Designing a minibinder against a viral A-type inclusion protein from Bacteroidota

The target is a Bacteroidota protein annotated as a viral A-type inclusion protein, or possibly one domain of it. The site is a largely helical surface, rich in methionine and edged with charged residues.

Target sequence: MKNYIAFLLLMAAYACSNTNNNQPADEHNASVPKTASDSLYKSVMDGHDVSMKKMGEIVRLKTLISQQKDSIAGLKTKNQQNTAAFDIAFNNLVYAEELMNKWMQDFNPDNAGNSEDEKLVFFKKEKEKIDTVNARIDNSIETAKKITAARP

The starting minibinder, 66 residues long: HKALRDLAGVMRKLEGEIRAVEAKIRAGAGGAADQDAFRKELRRLKLLHSMYKEQYDGVLDEALSQ

Structure prediction before any mutation:
């Protein structure tokens, strides 16, 4: 009777786990949206997750720009104007990183208020902010790719 | 890897801040309003730590793919 053994263990362990109230309700908001504000909060967090997938590429491009600048400096024949373009692209990547870090430091869903309407207003504004940060990230990556592709 | 070391440093600092706030909660520091503020700050710090953990993992995944 393997099904009964599995159900018996399930009832003993999983029933306690399922009825265990150690999980706060707020943790369920991230995995099972229940209201419009819960869905919008998830959308804000998805926007953050999208940006996080790009932060490794920002680090890679900053390194690549530094390597290509060093190669140019070693050539002695060189195009000083292209070095300025590398500096601009590098600074755009740094600024995009700073904007992301500032958004993370400032973001506090406990400030959303208590009513559904207050929460919707708060998370709509936070969604706009994270979307703006993501656009800045994308633009900094695009610019850096263009300048580094011209000098492999 | 400098970027990974920097992010790990931020996370260690946050872990220390989390422990400090947890200690205030356990000690019953302040009144009821202070305890509520400590619990809100704890939630904020834990969320922020999780965000830096996700950033760390993304940077690590990129470094490993190169």

The binder makes most of its contacts through its second helix. The middle of this interface covers the target's Met45, Met52, Met55, Met104 and Phe107, with salt bridges to target Asp110 at one end and Arg60 at the other.

All structures and binding outcomes here are computed, not measured. Each variant is built from the best design so far, called the template, and compared with it.

1. Problem: The binder's Glu54 rests against target His48 and Met52, close to the similarly charged Asp49. What does reversing its charge with E54K do? Solution: Predicted affinity falls sharply, and no reliable bound arrangement emerges. Lysine looks like a natural partner for Asp49, so that charge pair alone cannot explain the result.

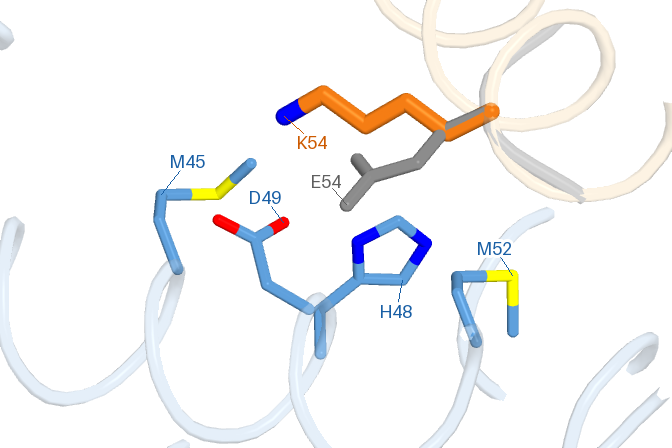
E54K overlaid on the template's pose, with the old side chain in gray, the new one in orange, and target Met45, His48, Asp49 and Met52 in blue. Only one of the repeated predictions is pictured each time, with dashes for its possible hydrogen bonds; some don't hold up in repeat predictions, and the text doesn't count them.

2. Problem: Leu48 of the binder lies against target Met104 and Gln105. How does its isomer fare in L48I? Solution: The change brings a large fall in predicted affinity and leaves the binder's placement uncertain. Isoleucine is similarly hydrophobic but branches nearer the backbone, which may suit both the helix and this surface less well.

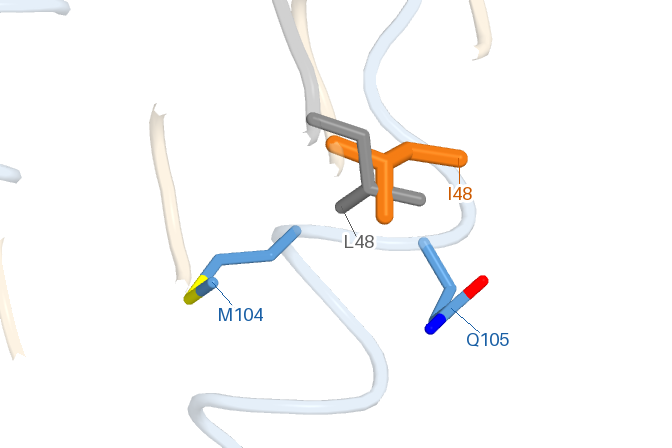
L48I overlaid on the template's pose, beside target Met104 and Gln105.

3. Problem: What if the same leucine, next to target Met104 and Gln105, becomes smaller through L48V? Solution: Predicted affinity falls, though less than with isoleucine. Valine only grazes Met104 and is probably too short to cover the surface that leucine reaches.

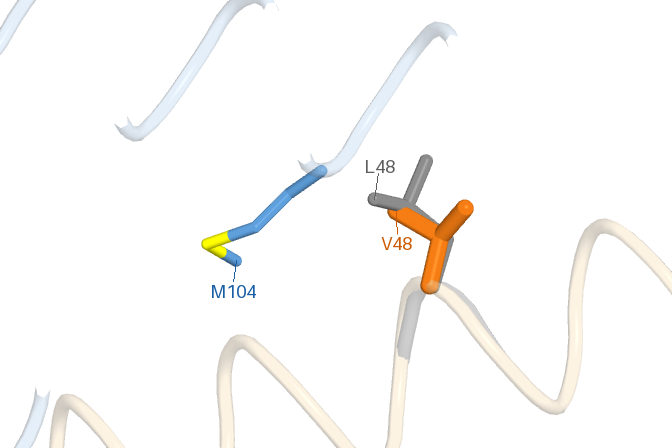
L48V near target Met104, with the template overlaid on the new pose.

4. Problem: The binder's Lys40 just brushes target Asp110, while its Leu47 sits on target Phe107 and Pro109. What comes of K40Q/L47K? Solution: Predicted affinity drops steeply, with no dependable model of the complex. Placing a charge against two nonpolar rings is a plausible cause, but the effects of the two changes cannot be separated.

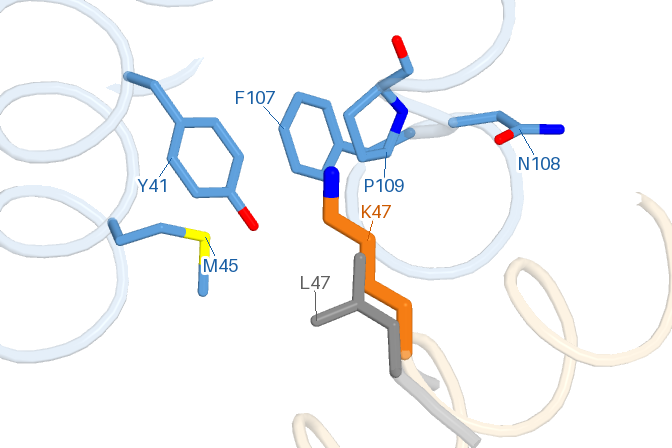
L47K overlaid on the template's pose, near target Tyr41, Met45, Phe107 and Pro109.

5. Problem: L47F/Q55E replaces the leucine on target Phe107 and Pro109, along with the glutamine touching target Met52 and Met55. How does the design respond? Solution: It suffers a large fall in predicted affinity and has no well-defined pose. Phenylalanine might crowd its neighbors, glutamate might be costly to bury among methionines, or both.

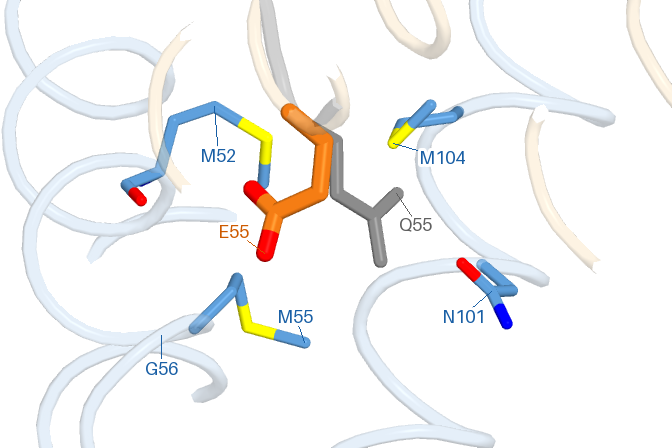
Q55E overlaid on the template's pose, near target Met52, Met55, Asn101 and Met104.

6. Problem: The binder's Val59 meets a target valine that happens to share its number, Val59. What is the effect of V59A? Solution: Predicted affinity falls a long way, and the binder can no longer be placed with confidence. Removing two methyl groups probably opens a gap in a useful hydrophobic contact.

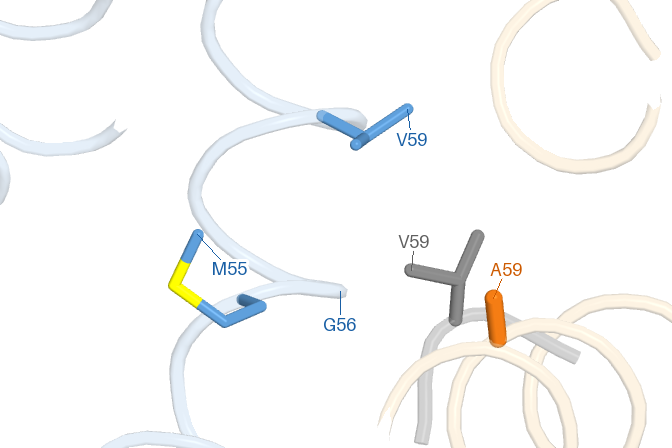
V59A overlaid on the template's pose, facing target Met55, Gly56 and Val59.

7. Problem: Arg43 of the binder forms the salt bridge to target Asp110. What happens with an aromatic residue there, in R43Y? Solution: A steep fall in predicted affinity follows, without a trustworthy pose. Tyrosine cannot make the salt bridge, and its bulky ring may be poorly placed to offer Asp110 a hydrogen bond instead.

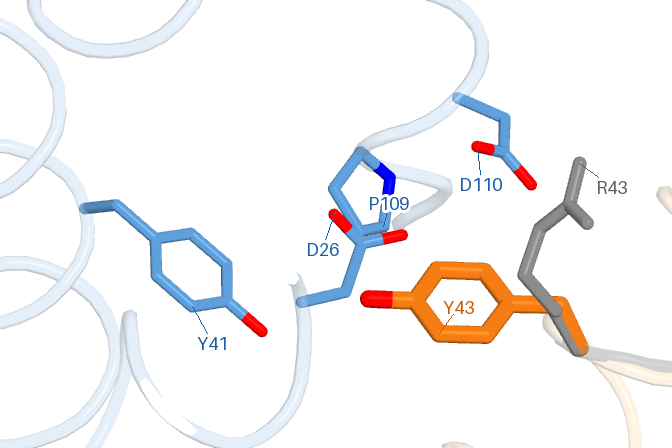
R43Y overlaid on the template's pose, near target Tyr41, Pro109 and Asp110.

8. Problem: L47W/V59T enlarges the leucine against target Phe107 and Pro109 and puts a hydroxyl into the contact with target Val59. Where does that lead? Solution: Predicted affinity falls heavily, and the binding geometry is unresolved. Tryptophan may be too large, or threonine too polar for its valine partner, but neither is tested alone.

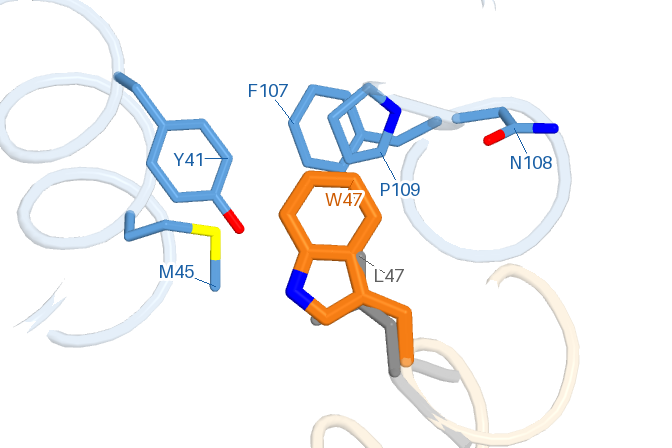
L47W overlaid on the template's pose, near target Tyr41, Met45, Phe107 and Pro109.

9. Problem: How does an unbranched side chain, from L48M, compare with leucine against target Met104 and Gln105? Solution: Predicted affinity falls far below the template's. The binder shifts, and its Met48 touches Gln105 but loses Met104. Together with the isoleucine and valine results, this suggests that leucine's particular shape matters beyond its hydrophobicity.

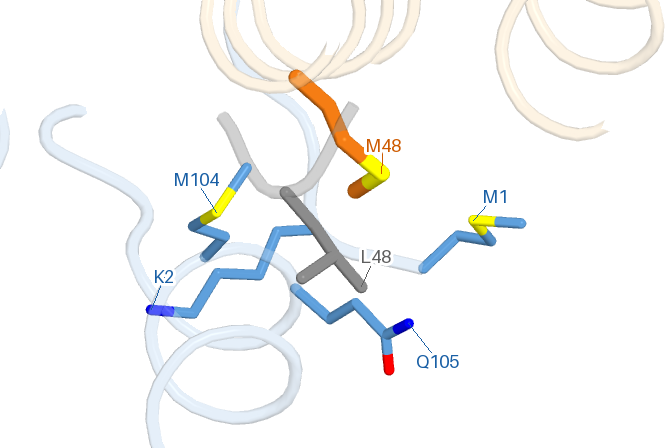
L48M with target Met1, Lys2, Met104 and Gln105.

10. Problem: The binder's Tyr52 leans on target Met104 and hydrogen bonds to Gln105. What does Y52T do? Solution: Predicted affinity holds about level, and the template stays. Threonine hardly reaches Met104, and in the shifted pose the binder's Met51 loses contact with target Trp103 and Phe107. The contacts do not explain why these losses cost so little.

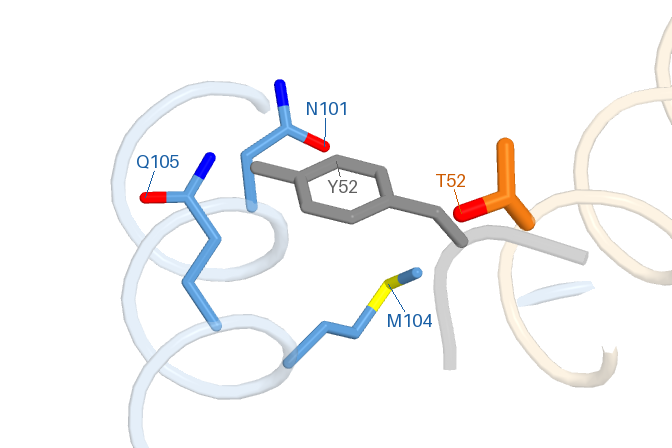
Y52T with target Asn101, Met104 and Gln105.

11. Problem: E54A trims the glutamate beside target His48, Asp49 and Met52 to a small, neutral side chain. What is the result? Solution: There is a large fall in predicted affinity, and no convincing pose. Since alanine and lysine both fare badly, glutamate probably contributes something that outweighs any repulsion from Asp49, perhaps its interaction with His48 or Met52.

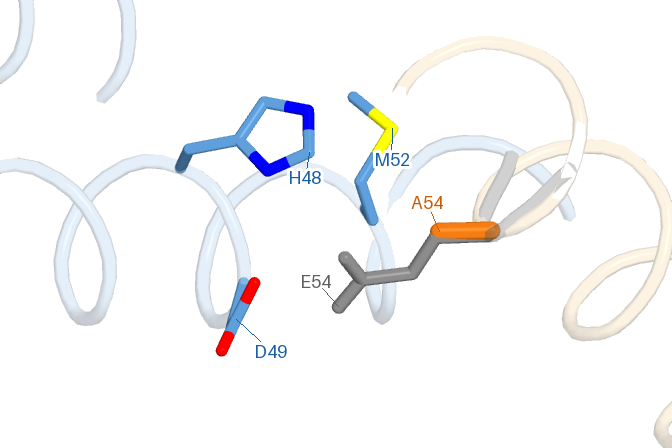
E54A overlaid on the template's pose, beside target His48, Asp49 and Met52.

12. Problem: Asp6, in the binder's first helix, has no consistent contact with the target. What follows from D6E? Solution: Predicted affinity rises, and this variant becomes the template. The pose shifts, but Glu6 makes no lasting contact either, so the gain has no direct explanation at the interface. Glutamate favors helices more than aspartate does and may steady the binder's fold.

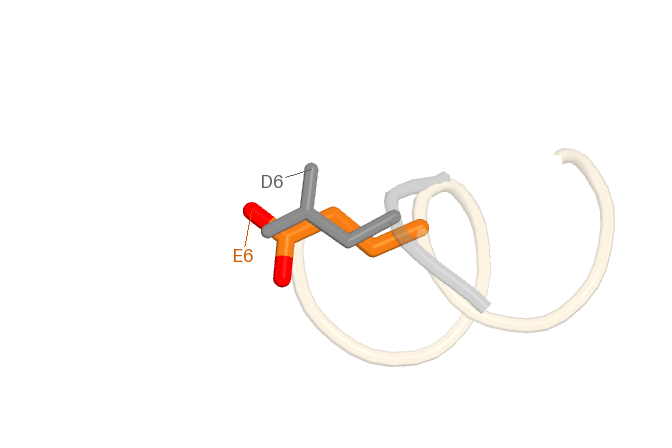
D6E, with no target residue near enough to be drawn.

13. Problem: The binder's Gln55 touches target Met52 and Met55, while its Glu62 lies along target Gly56, Glu57 and Arg60, forming a salt bridge with the arginine. How does Q55W/E62D fare? Solution: Predicted affinity rises, and both changes join D6E in the template. Trp55 keeps both methionine contacts and also reaches target Glu97, Met100, Asn101 and Met104. Asp62 retains Gly56 and the salt bridge but leaves Glu57. As the binder shifts, its Tyr52 gains a hydrogen bond to target Asn101, its Val59 meets target Met55, and its Glu54 loses target His48. A broad ring nestled among flexible methionines is a likely source of the gain, although withdrawing an acid from Glu57 could also help, and neither change is isolated.

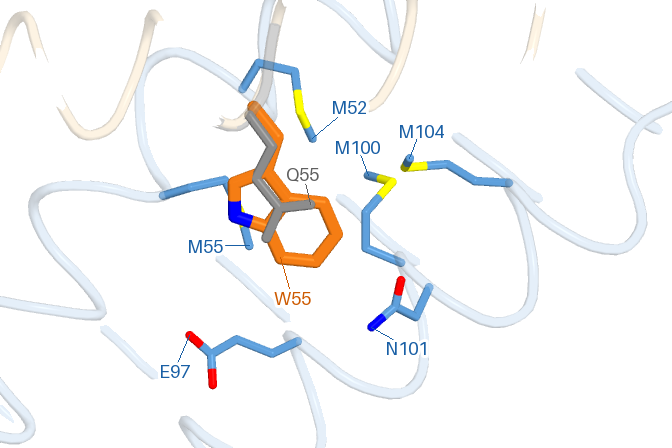
Q55W with target Met52, Met55, Glu97, Met100, Asn101 and Met104.

14. Problem: What happens when R43H replaces the arginine that is paired with target Asp110? Solution: Predicted affinity is essentially unchanged, so the template keeps arginine. In a shifted pose, His43 rests against Asp110 and hydrogen bonds to it. That bond may stand in for the salt bridge in a way that the larger tyrosine could not manage.

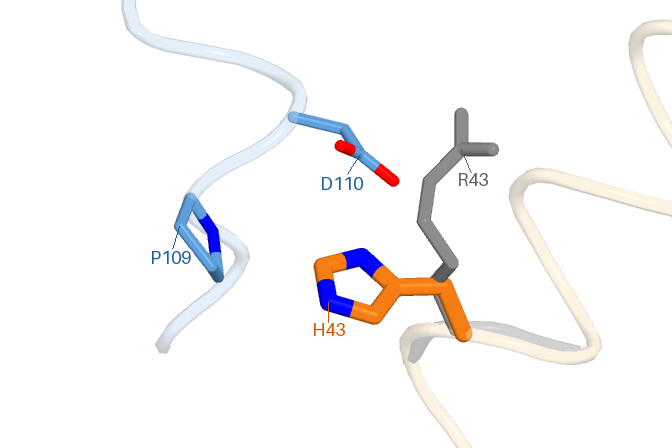
R43H beside target Pro109 and Asp110, with the template overlaid on the new pose.

15. Problem: Next along the binder, Arg44 contacts Asn108 in a target loop. What does R44H bring? Solution: Predicted affinity stays about the same, and the change is not kept. The pose moves, and His44 hydrogen bonds to the backbone of target Tyr4 and Phe107. It also touches target Tyr4, Ile5, Ala6 and Asn108, with backbone-to-backbone hydrogen bonds to Ile5 and Ala6. Most of these new contacts involve the target's N-terminus, which may be too mobile to add much.

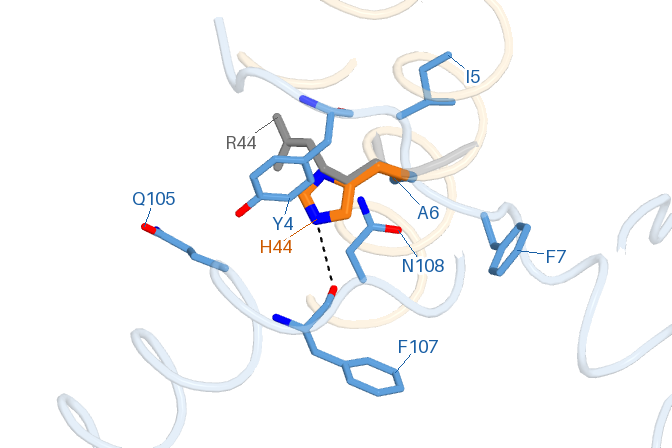
R44H near target Tyr4, Ile5, Ala6, Phe107 and Asn108, with the template overlaid on the new pose.

16. Problem: The binder's Arg43 and Asp62 pair with target Asp110 and Arg60, respectively. What is the effect of R43Q/D62K? Solution: Predicted affinity falls sharply, and no credible pose remains. Glutamine removes the charge from one salt bridge, while lysine would face a like charge at the other. Either or both could be responsible.

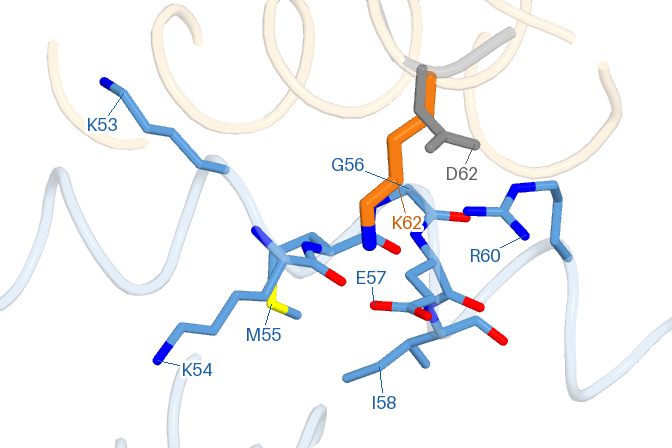
D62K overlaid on the template's pose, near target Lys53, Gly56, Glu57 and Arg60.

17. Problem: In the template, Glu54 touches target Met52 and remains close to Asp49. How does the shorter acid of E54D compare? Solution: Predicted affinity is much as before, and the template stands. Asp54 has the same neighbors, while a shift brings the binder's Lys40 against target Asp110. Alongside the lysine and alanine results on the earlier template, this suggests that an acidic group matters more here than its reach.

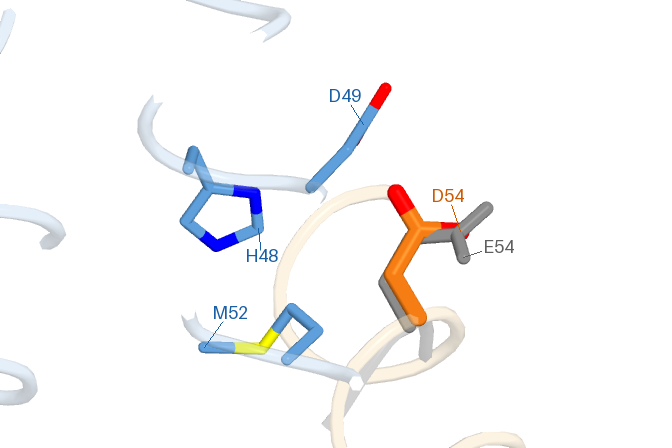
E54D with target His48, Asp49 and Met52.

The best design overall is variant 13, which carries D6E/Q55W/E62D. Its predicted affinity is far above that of the starting design, and its interface is modelled with confidence.

Final sequence: HKALRELAGVMRKLEGEIRAVEAKIRAGAGGAADQDAFRKELRRLKLLHSMYKEWYDGVLDDALSQ

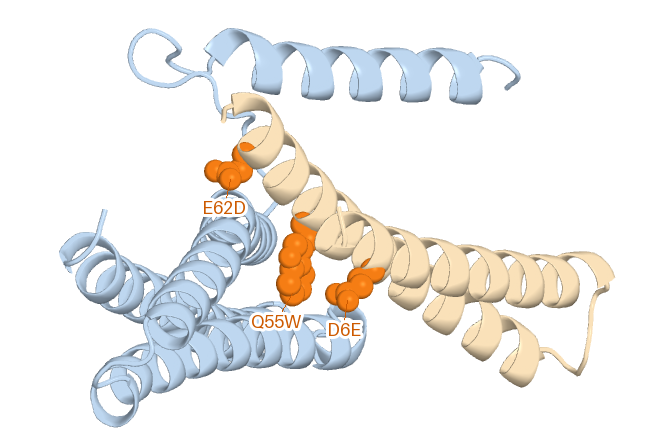
The final complex, with the target in pale blue, the binder in pale orange, and the side chains changed by D6E/Q55W/E62D as orange spheres.

For this target, the predictions favor a helix that lays closely fitting nonpolar side chains along the methionine-rich surface. On the binder, that means Leu47 against target Phe107 and Pro109, Leu48 against target Met104, and Val59 against the target's own Val59. The binder's Met51 sits centrally but is never varied. Tryptophan at binder position 55 covers more of this surface and is favored in combination with aspartate at 62.

Around that core, the predictions favor an acid at binder position 62 for target Arg60, arginine or histidine at 43 for target Asp110, and either acid at 54, despite the nearby target Asp49. Glutamate at binder position 6 helps without a steady contact, while threonine at 52 and histidine at 44 are tolerated without benefit.

The changes to avoid, by these predictions, are isoleucine, valine or methionine at binder position 48, alanine at 59, tyrosine at 43, and lysine or alanine at 54. Lysine or a large aromatic at 47, glutamate at 55, threonine at 59 and lysine at 62 are also suspect, though each appears only alongside a second change.